How does a small antibody domain hold a surface that changes character every few ångströms? The target here is NADH:quinone oxidoreductase from Paenibacillaceae, possibly only one domain of it, a respiratory enzyme that passes electrons from NADH to quinone. The site joins a helix, where leucines sit among acidic and basic side chains, to a loop rich in proline, with more positive charge nearby. A binder must cover the greasy patches without leaving charges unanswered. Every structure and every binding outcome described here is computed; none has been measured.

The target chain reads: MRSEPMPKVTFLAKNKKIEAKQGETILQVATKARVFISQRCGGKASCALCKVMIKNHNDDPLFPPEEKELRLISNEQLNQGIRLACQARIKGNVEIAPMENKLQSIVQAQLEKQQRESEL

The binder is a nanobody, a single antibody domain, and it starts as: QVQLVESGGGLVQAGGSLRLSCAASGSIISIYSMGWYRQAPGKQRELVAAIYSSGYTWYADSVKGRFTISRDNAKNTVYLQMNSLKPGDTAVYYCNLASDRGGRYEDYWGQGTQVTVSS

Here is the predicted structure of the unmutated complex.
């Protein structure tokens, strides 16, 4: 039955929304939406640069991880909703964010450095 | 139409064992990737173990060495042998099959079976 609406993909960093077909990879959809996702291997799952965070991973918006994906993503990362954009295939509505909150990471690192550098 | 029926759950004391079964009908399981997921109250569903058509098996760190996923293609059934059970293993366990055949992506889920590990 073809009654399901097409999945809507939201790239949160760019506030870009695009309809996708079930089974397209996140990288394929990002390319259509002109949203940049880091990669070095051309989408061959031989590097880990295309990691993204799935904000609604509790909704199971993606098909289960493929074997290649599990070889590159740690248990902890998978449980946090991290997937490889070049391998993860869209099933339903999905909200995608960059791998980390760079602002929070920068602020945390700066605070730690300030504490260590209390005098020079 | 693929249907999955899970069984083998129940109440067991810590240190005990259970064997979960997931019987599939409507398709041949040997061409699917298969996984066991679990979800405890108030927690996210997590992948526990997976087996692929290649024979590759994967386990969550929390269950490595205690759980074993396997399949019997003649019986069209996937199993999860759970040994040395701990109270933290208490959850509803779901069987999943995922297909990548023919350029069409599908997945199928069982209804779940409760596993309760008492201390």

Residues are numbered sequentially along each chain as shown. In the starting model, the binder's CDR2 lies on the target's helix: Y52 packs on E66, E67 and L70, and its side chain hydrogen-bonds to the backbone of P65; S54 hydrogen-bonds to E67; Y56 packs on E67 and R71; W58 packs on L70, N75 and L78. CDR3 covers the loop: A98 packs on P64, Y105 packs on G23, F63 and R89 and hydrogen-bonds to R89, and D107 packs on F63 and P64 while forming a salt bridge with K91. The framework helps too. R45 pairs with D60, L47 packs on L70 and L78, Q44 packs on H57 and N58, and the backbone of D61 hydrogen-bonds to N75. This is the first working design, and each trial is compared with whichever design holds that place.

Do Y56D, Y59V and D107Y together improve binding, or are they a liability?

They are a predicted liability, and a large one, so the working design stays. Y56 packs on the target's E67 and R71, Y59 only grazes N75, and D107 pairs with K91. With all three changed, the model finds no pose it can trust, so no new contacts can be read. One likely factor is charge: D56 puts a negative group near E67, while Y107 gives up the one that answers K91. The trial cannot apportion the blame.

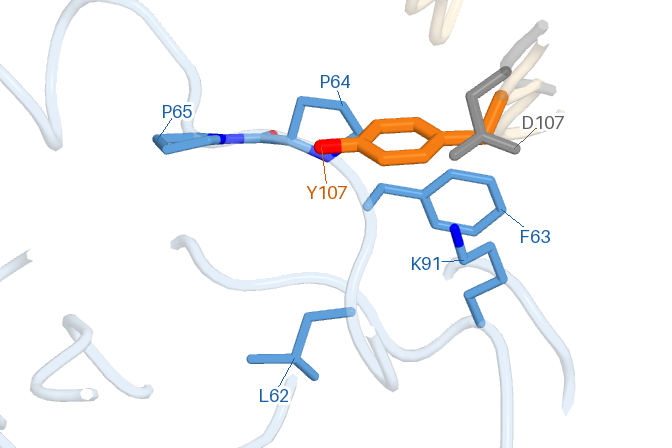
D107Y in close-up, laid onto the earlier design's pose, with the old side chain gray, the new one orange, and target residues L62, F63, P64, P65 and K91 blue. Dashes in these pictures mark polar contacts in a single prediction; the text follows the consensus of the predictions, so the two can differ.

If Y52W were the only difference from the working design, would binding remain the same?

No, it would decrease, and the predicted drop is large; Y52 is kept. In CDR2, this tyrosine packs on E66, E67 and L70 and hydrogen-bonds to the backbone of P65. Tryptophan is also aromatic, yet the modelled complex loses its dependable arrangement. Its greater bulk may be more than this spot can take.

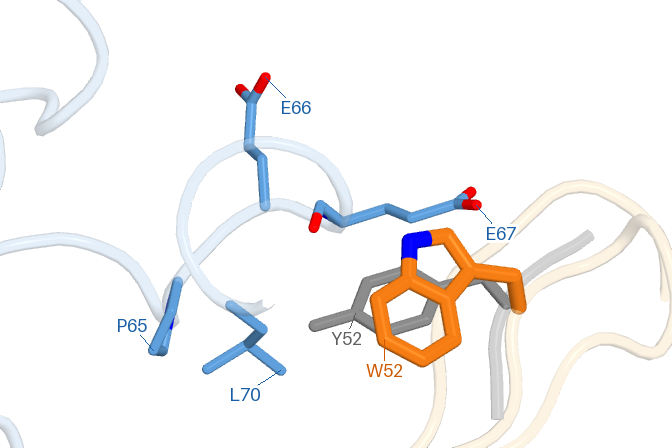
Y52W laid onto the earlier design's pose, with target residues P65, E66, E67 and L70.

Tell me whether the variant carrying S54R, E106D and D107M gains or loses affinity for the target.

It loses affinity, by a wide predicted margin, and is not carried forward. S54 hydrogen-bonds to E67 from CDR2; in CDR3, E106 makes only marginal contact with F63, while D107 holds K91. The triple variant has no reliable modelled pose. Methionine carries no charge to offer K91, which may contribute, but the three mutations cannot be separated.

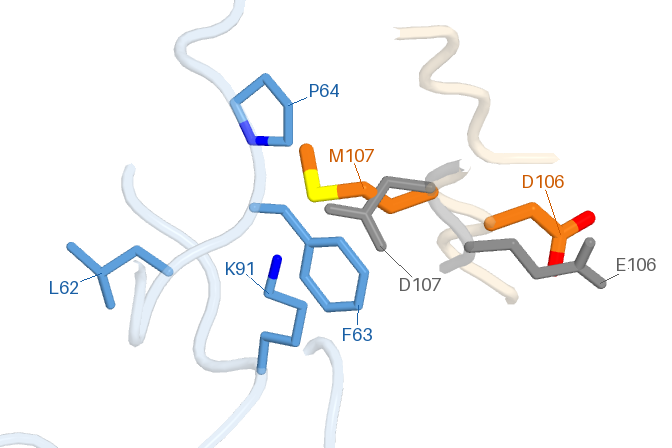
D107M and E106D laid onto the earlier design's pose, with target residues L62, F63, P64 and K91.

I'm sorry to bother you, but could you say whether W58H, Y105E and D107L make a favourable combination for binding the target?

No, unfavourable: the prediction is far worse, and the working design is unchanged. W58 packs on L70, N75 and L78 at the helix, Y105 packs on G23, F63 and R89 and hydrogen-bonds to R89, and D107 pairs with K91. No credible placement survives the joint change. A plausible part of the cause is the loss of nonpolar, aromatic surface at both 58 and 105, though no single mutation is isolated.

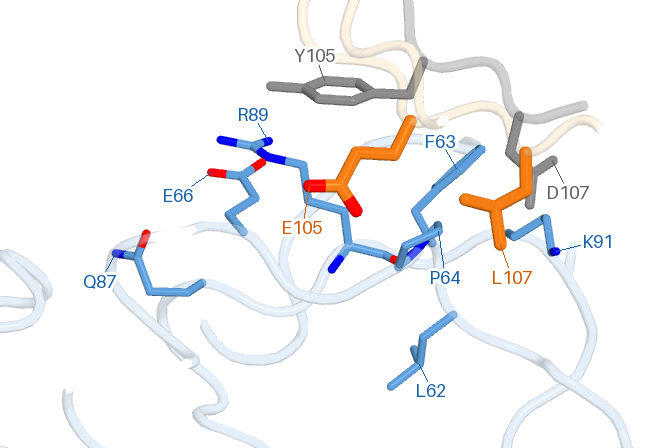
Y105E and D107L laid onto the earlier design's pose, with target residues L62, F63, P64, E66, Q87, R89 and K91.

Would G102R likely compromise the hold of the binder on the target?

Yes, likely compromising it, and severely by prediction, so G102 remains. This is a puzzling result. G102 sits in CDR3 but has no steady contact with the target, so there is no lost partner to point to. The arginine variant simply has no confident modelled pose, and the contacts do not say why.

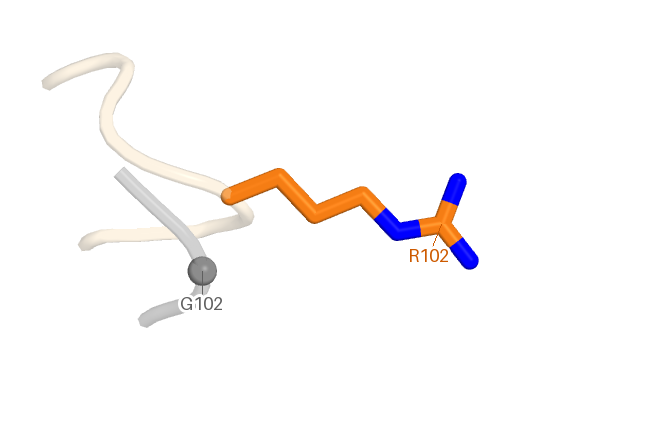
G102R laid onto the earlier design's pose, with no target residue close enough to be drawn.

Does Y52L improve binding, or is it a liability?

It's a liability, with a large predicted loss, and Y52 stays. Leucine is nonpolar and could in principle suit L70, but it has no aromatic ring to spread over E66, E67 and L70, and it cannot hydrogen-bond to the backbone of P65. The model again fails to settle. Losing the ring is a reasonable suspect.

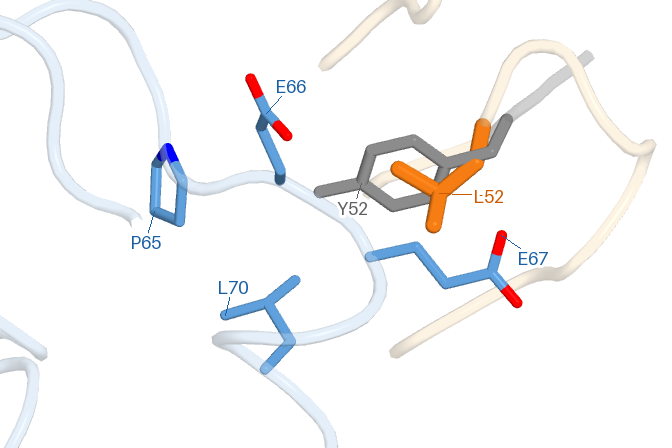
Y52L laid onto the earlier design's pose, with target residues P65, E66, E67 and L70.

If S54N, A98W and Y105W were the only differences from the working design, would binding remain the same?

No, it would decrease, again far below the working design by prediction, which therefore stands. S54 hydrogen-bonds to E67, A98 packs on P64, and Y105 packs on G23, F63 and R89 with a hydrogen bond to R89. Two tryptophans add considerable bulk to CDR3, perhaps too much at once. The interface cannot be modelled with confidence, and the share owed to each mutation is unknown.

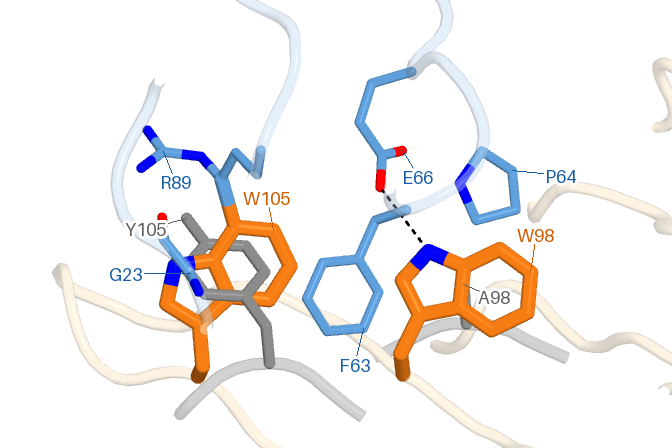
Y105W and A98W, with target residues G23, F63, P64, E66 and R89.

Tell me whether the Y56G variant gains or loses affinity for the target.

It loses affinity, and the predicted loss is large; Y56 is retained. Here the mutation stands alone, so the result does speak for this position. Y56 packs on E67 and R71 from CDR2. Glycine has no side chain to cover them, and without that cover the binder has no well-defined place in the model.

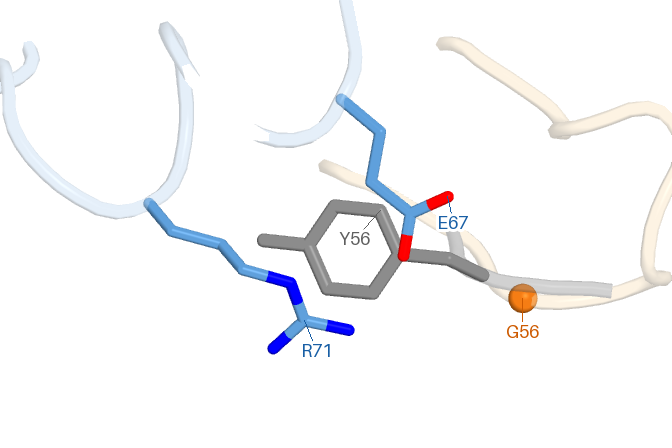
Y56G laid onto the earlier design's pose, with target residues E67 and R71.

I'm sorry to bother you, but could you say whether Y52R is a favourable change for binding the target?

No, unfavourable, and strongly so by prediction; the working design keeps its tyrosine. The outcome is instructive because Y52 lies against E66 and E67, where a positive charge might look welcome. Yet the modelled pose becomes unreliable. Charge attraction evidently doesn't make up for the change, perhaps because the aromatic surface over L70 is gone.

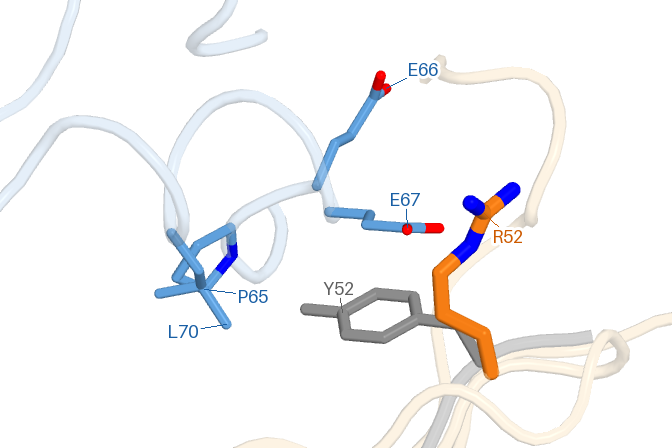
Y52R laid onto the earlier design's pose, with target residues P65, E66, E67 and L70.

Would Y52I, A98L and D107M together likely compromise the hold of the binder on the target?

Yes, likely compromising it, with a far worse prediction, and none of the three is kept. Y52 covers E66, E67 and L70, A98 packs on P64, and D107 pairs with K91. The combination replaces an aromatic ring and an acid with plain nonpolar side chains, which may leave K91 unanswered. No trustworthy complex emerges, and the trial cannot say which mutation matters most.

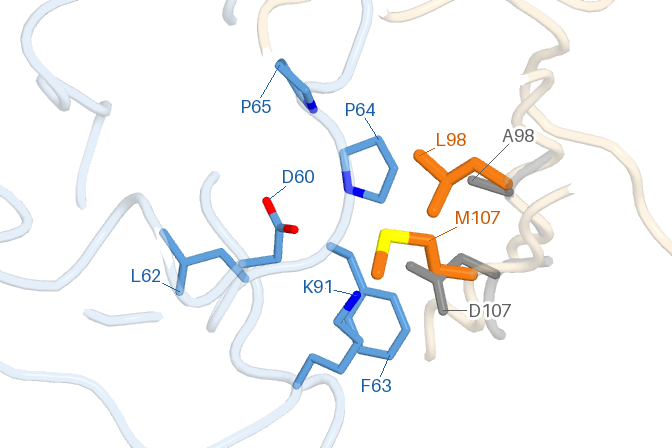
D107M and A98L laid onto the earlier design's pose, with target residues D60, L62, F63, P64, P65 and K91.

Do N96M, Y105I and D107N improve binding, or are they a liability?

They're a liability, by a large predicted margin, so the working design is untouched. All three lie in CDR3. N96 has only a passing contact with P64, Y105 engages G23, F63 and R89, and D107 holds K91. Asparagine is close to aspartate in size but lacks its charge, so a weakened answer to K91 is one possible cause. With the pose unresolved and Y105 changed as well, that stays a guess.

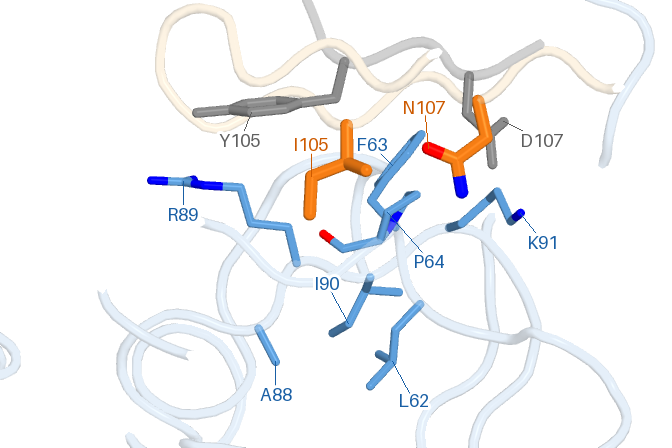
Y105I and D107N laid onto the earlier design's pose, with target residues L62, F63, P64, A88, R89, I90 and K91.

If A98Y were the only difference from the working design, would binding remain the same?

No, it would increase: the prediction is plainly better, and A98Y joins the working design. The small A98 packs only on P64. Y98 packs on F63, P64 and E66 and hydrogen-bonds to E66, while Q44 in the framework gains a hydrogen bond to N58. A larger aromatic side chain with a polar group probably suits this meeting of proline, phenylalanine and acid.

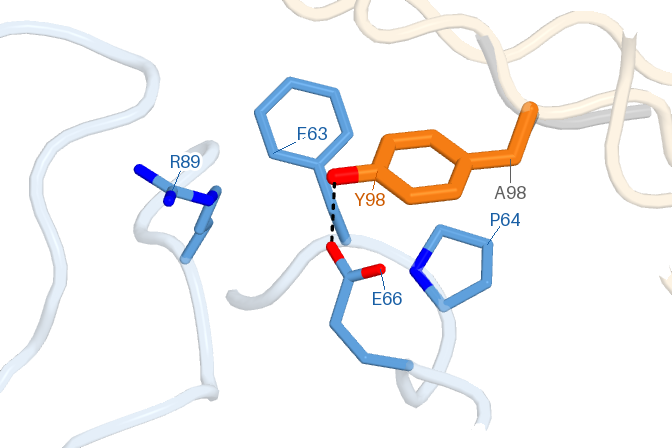
A98Y, with target residues F63, P64, E66 and R89.

Tell me whether the variant adding Y32N, Y52F and W58Y gains or loses affinity for the target.

It gains affinity, by a plain predicted margin, and all three mutations are carried forward. In CDR1, Y32 has no steady target contact, whereas N32 hydrogen-bonds to E66. F52 gives up the hydrogen bond to P65's backbone but still packs on E66, E67 and L70. Y58 keeps L70, drops its packing on N75 and L78, and hydrogen-bonds to N75. Q44 loses its bond to N58. The new polar contacts may outweigh the losses, but the gain belongs to the group.

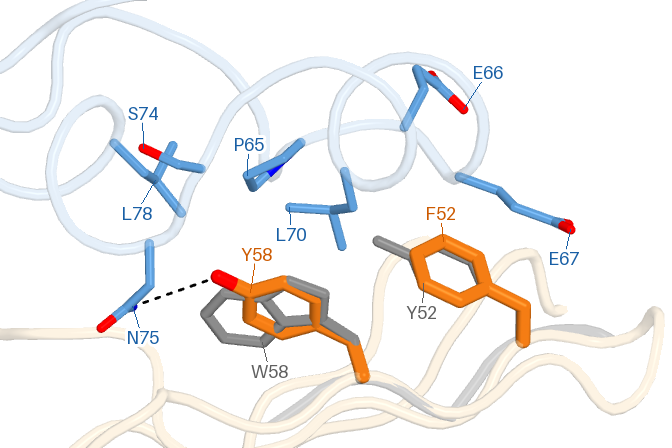
Y52F and W58Y, with target residues P65, E66, E67, L70, S74, N75 and L78.

I'm sorry to bother you, but could you say whether S54D, Y56I and D107E make a favourable combination for binding the target?

No, unfavourable, with a far worse prediction; the working design stands. S54 hydrogen-bonds to E67, Y56 packs on E67 and R71, and D107 pairs with K91. D54 would bring a negative charge towards the negative E67, a likely source of repulsion. Glutamate at 107 keeps the charge but is longer. Since the modelled interface can't be trusted, neither change can be judged alone.

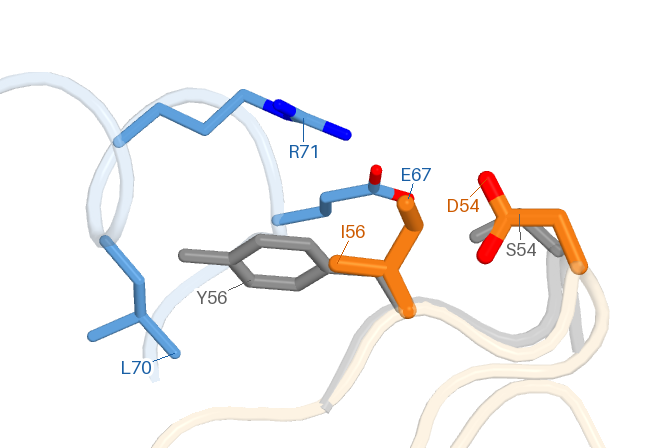
Y56I and S54D laid onto the earlier design's pose, with target residues E67, L70 and R71.

Would G102R, G103R and Y105F together likely compromise the hold of the binder on the target?

Unlikely; the hold probably stays about the same in the prediction, and with no gain the working design is kept. Neither glycine has a steady target contact, and neither arginine acquires one. F105 still packs on G23, F63 and R89 but loses the hydrogen bond to R89, which suggests that the packing matters more there. G102R was heavily penalised in the starting design, yet is tolerated in this company. The contacts don't explain the difference.

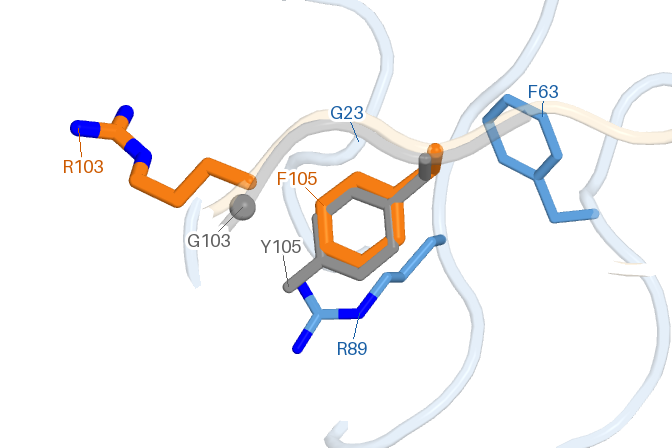
Y105F and G103R, with target residues G23, F63 and R89.

Do S54G, Y56H and Y98W improve binding, or are they a liability?

They're a liability, though the predicted loss is plain rather than large, and the working design remains. This time the new contacts can be read. G54 loses the hydrogen bond to E67. H56 keeps E67, by packing and a hydrogen bond, but no longer packs on R71. W98 retains P64 and its hydrogen bond to E66 but gives up its packing on F63 and E66. Thinner coverage is the likely theme, shared among three mutations.

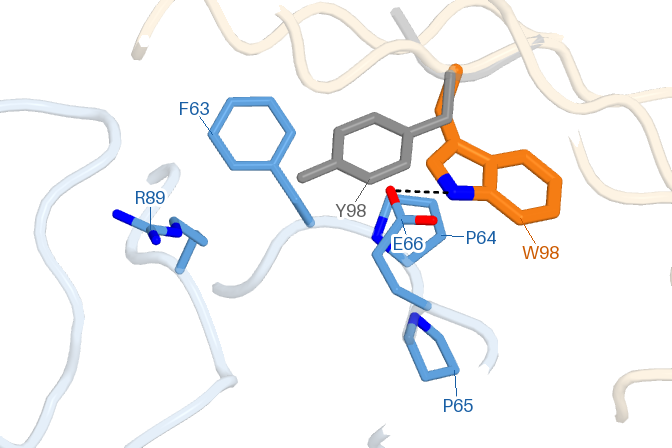
Y98W, with target residues F63, P64, P65, E66 and R89.

If S54Q, Y58I and Y98K were the only differences from the working design, would binding remain the same?

No, it would decrease, and the predicted fall is large, so nothing changes. S54 hydrogen-bonds to E67, Y58 packs on L70 and hydrogen-bonds to N75, and Y98 covers F63, P64 and E66. Isoleucine cannot make a side-chain hydrogen bond to N75, and lysine, though opposite in charge to E66, brings no aromatic ring to F63 and P64. These losses may add up, but the model offers no firm pose in which to check.

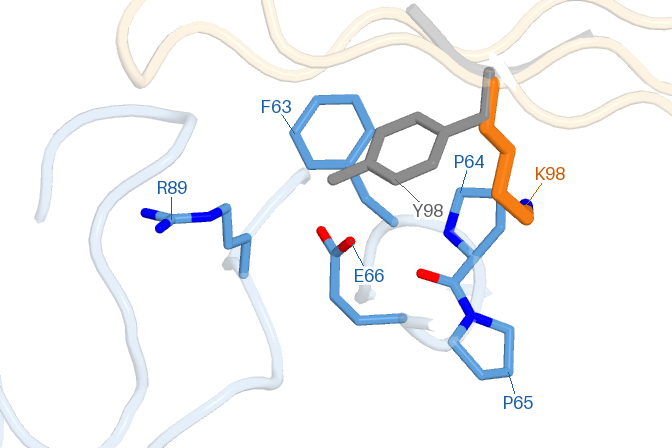
Y98K laid onto the earlier design's pose, with target residues F63, P64, P65, E66 and R89.

Tell me whether the variant carrying Y58Q, Y105E and E106G gains or loses affinity for the target.

It loses affinity, heavily by prediction, and the working design is kept. Y58 serves L70 and N75, Y105 packs on G23, F63 and R89 and hydrogen-bonds to R89, and E106 only skims F63. Glutamate could attract R89, but it cannot supply the aromatic packing, which may be the larger loss. The complex has no dependable model, and the mutations remain entangled.

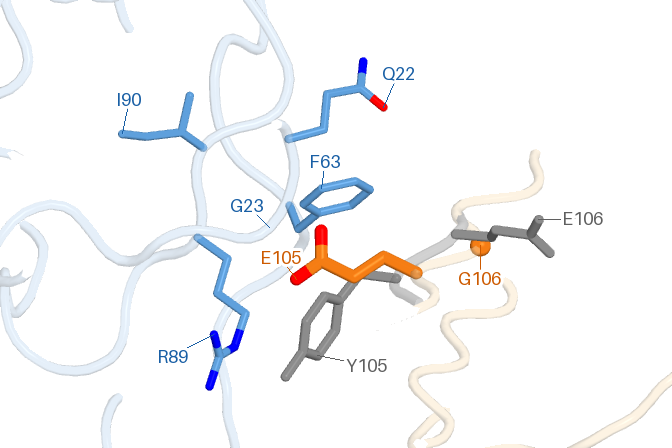
Y105E and E106G laid onto the earlier design's pose, with target residues Q22, G23, F63, R89 and I90.

The best design overall is therefore the starting nanobody with Y32N, Y52F, W58Y and A98Y, predicted to bind better than the start: QVQLVESGGGLVQAGGSLRLSCAASGSIISINSMGWYRQAPGKQRELVAAIFSSGYTYYADSVKGRFTISRDNAKNTVYLQMNSLKPGDTAVYYCNLYSDRGGRYEDYWGQGTQVTVSS

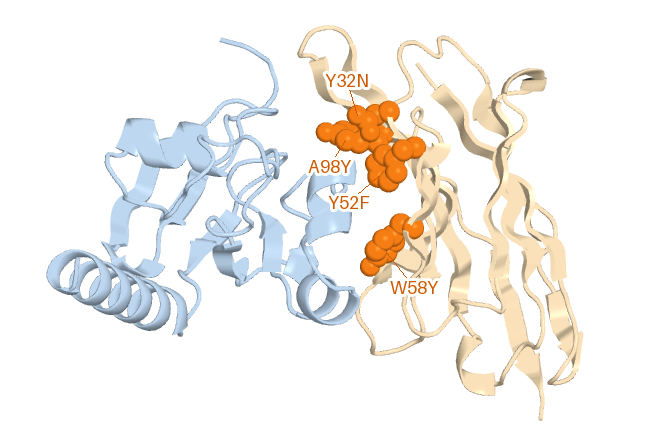
The whole final complex, with the target pale blue, the binder pale orange, and the side chains that differ from the start shown as orange spheres.

What, then, does this target want from a binder? The predictions favor aromatic side chains over the helix and the proline loop, with polar groups placed to meet its charges. At 98, tyrosine has the clearest support, having been tested alone; tryptophan, leucine and lysine appear only in losing groups. At 52, a ring of moderate size is favored: phenylalanine succeeds in a group, while tryptophan, leucine and arginine each fail alone. Position 56 needs more than glycine, and tyrosine outlasts every group that replaces it. Tyrosine at 58 and asparagine at 32 belong to the successful trio, so their separate worth is unknown. At 105, tyrosine or phenylalanine seems suitable, and the hydrogen bond to R89 looks dispensable.

D107, facing K91, and S54, facing E67, are best left alone: every group that changes either one loses, though neither is tested singly. R45, paired with D60, and L47, packed on L70 and L78, are never varied, so keeping them is prudent rather than proven. The predictions advise against trading aromatic cover for a bare charge, adding bulk at 52, or assuming that a residue without target contacts, such as G102, is free to change.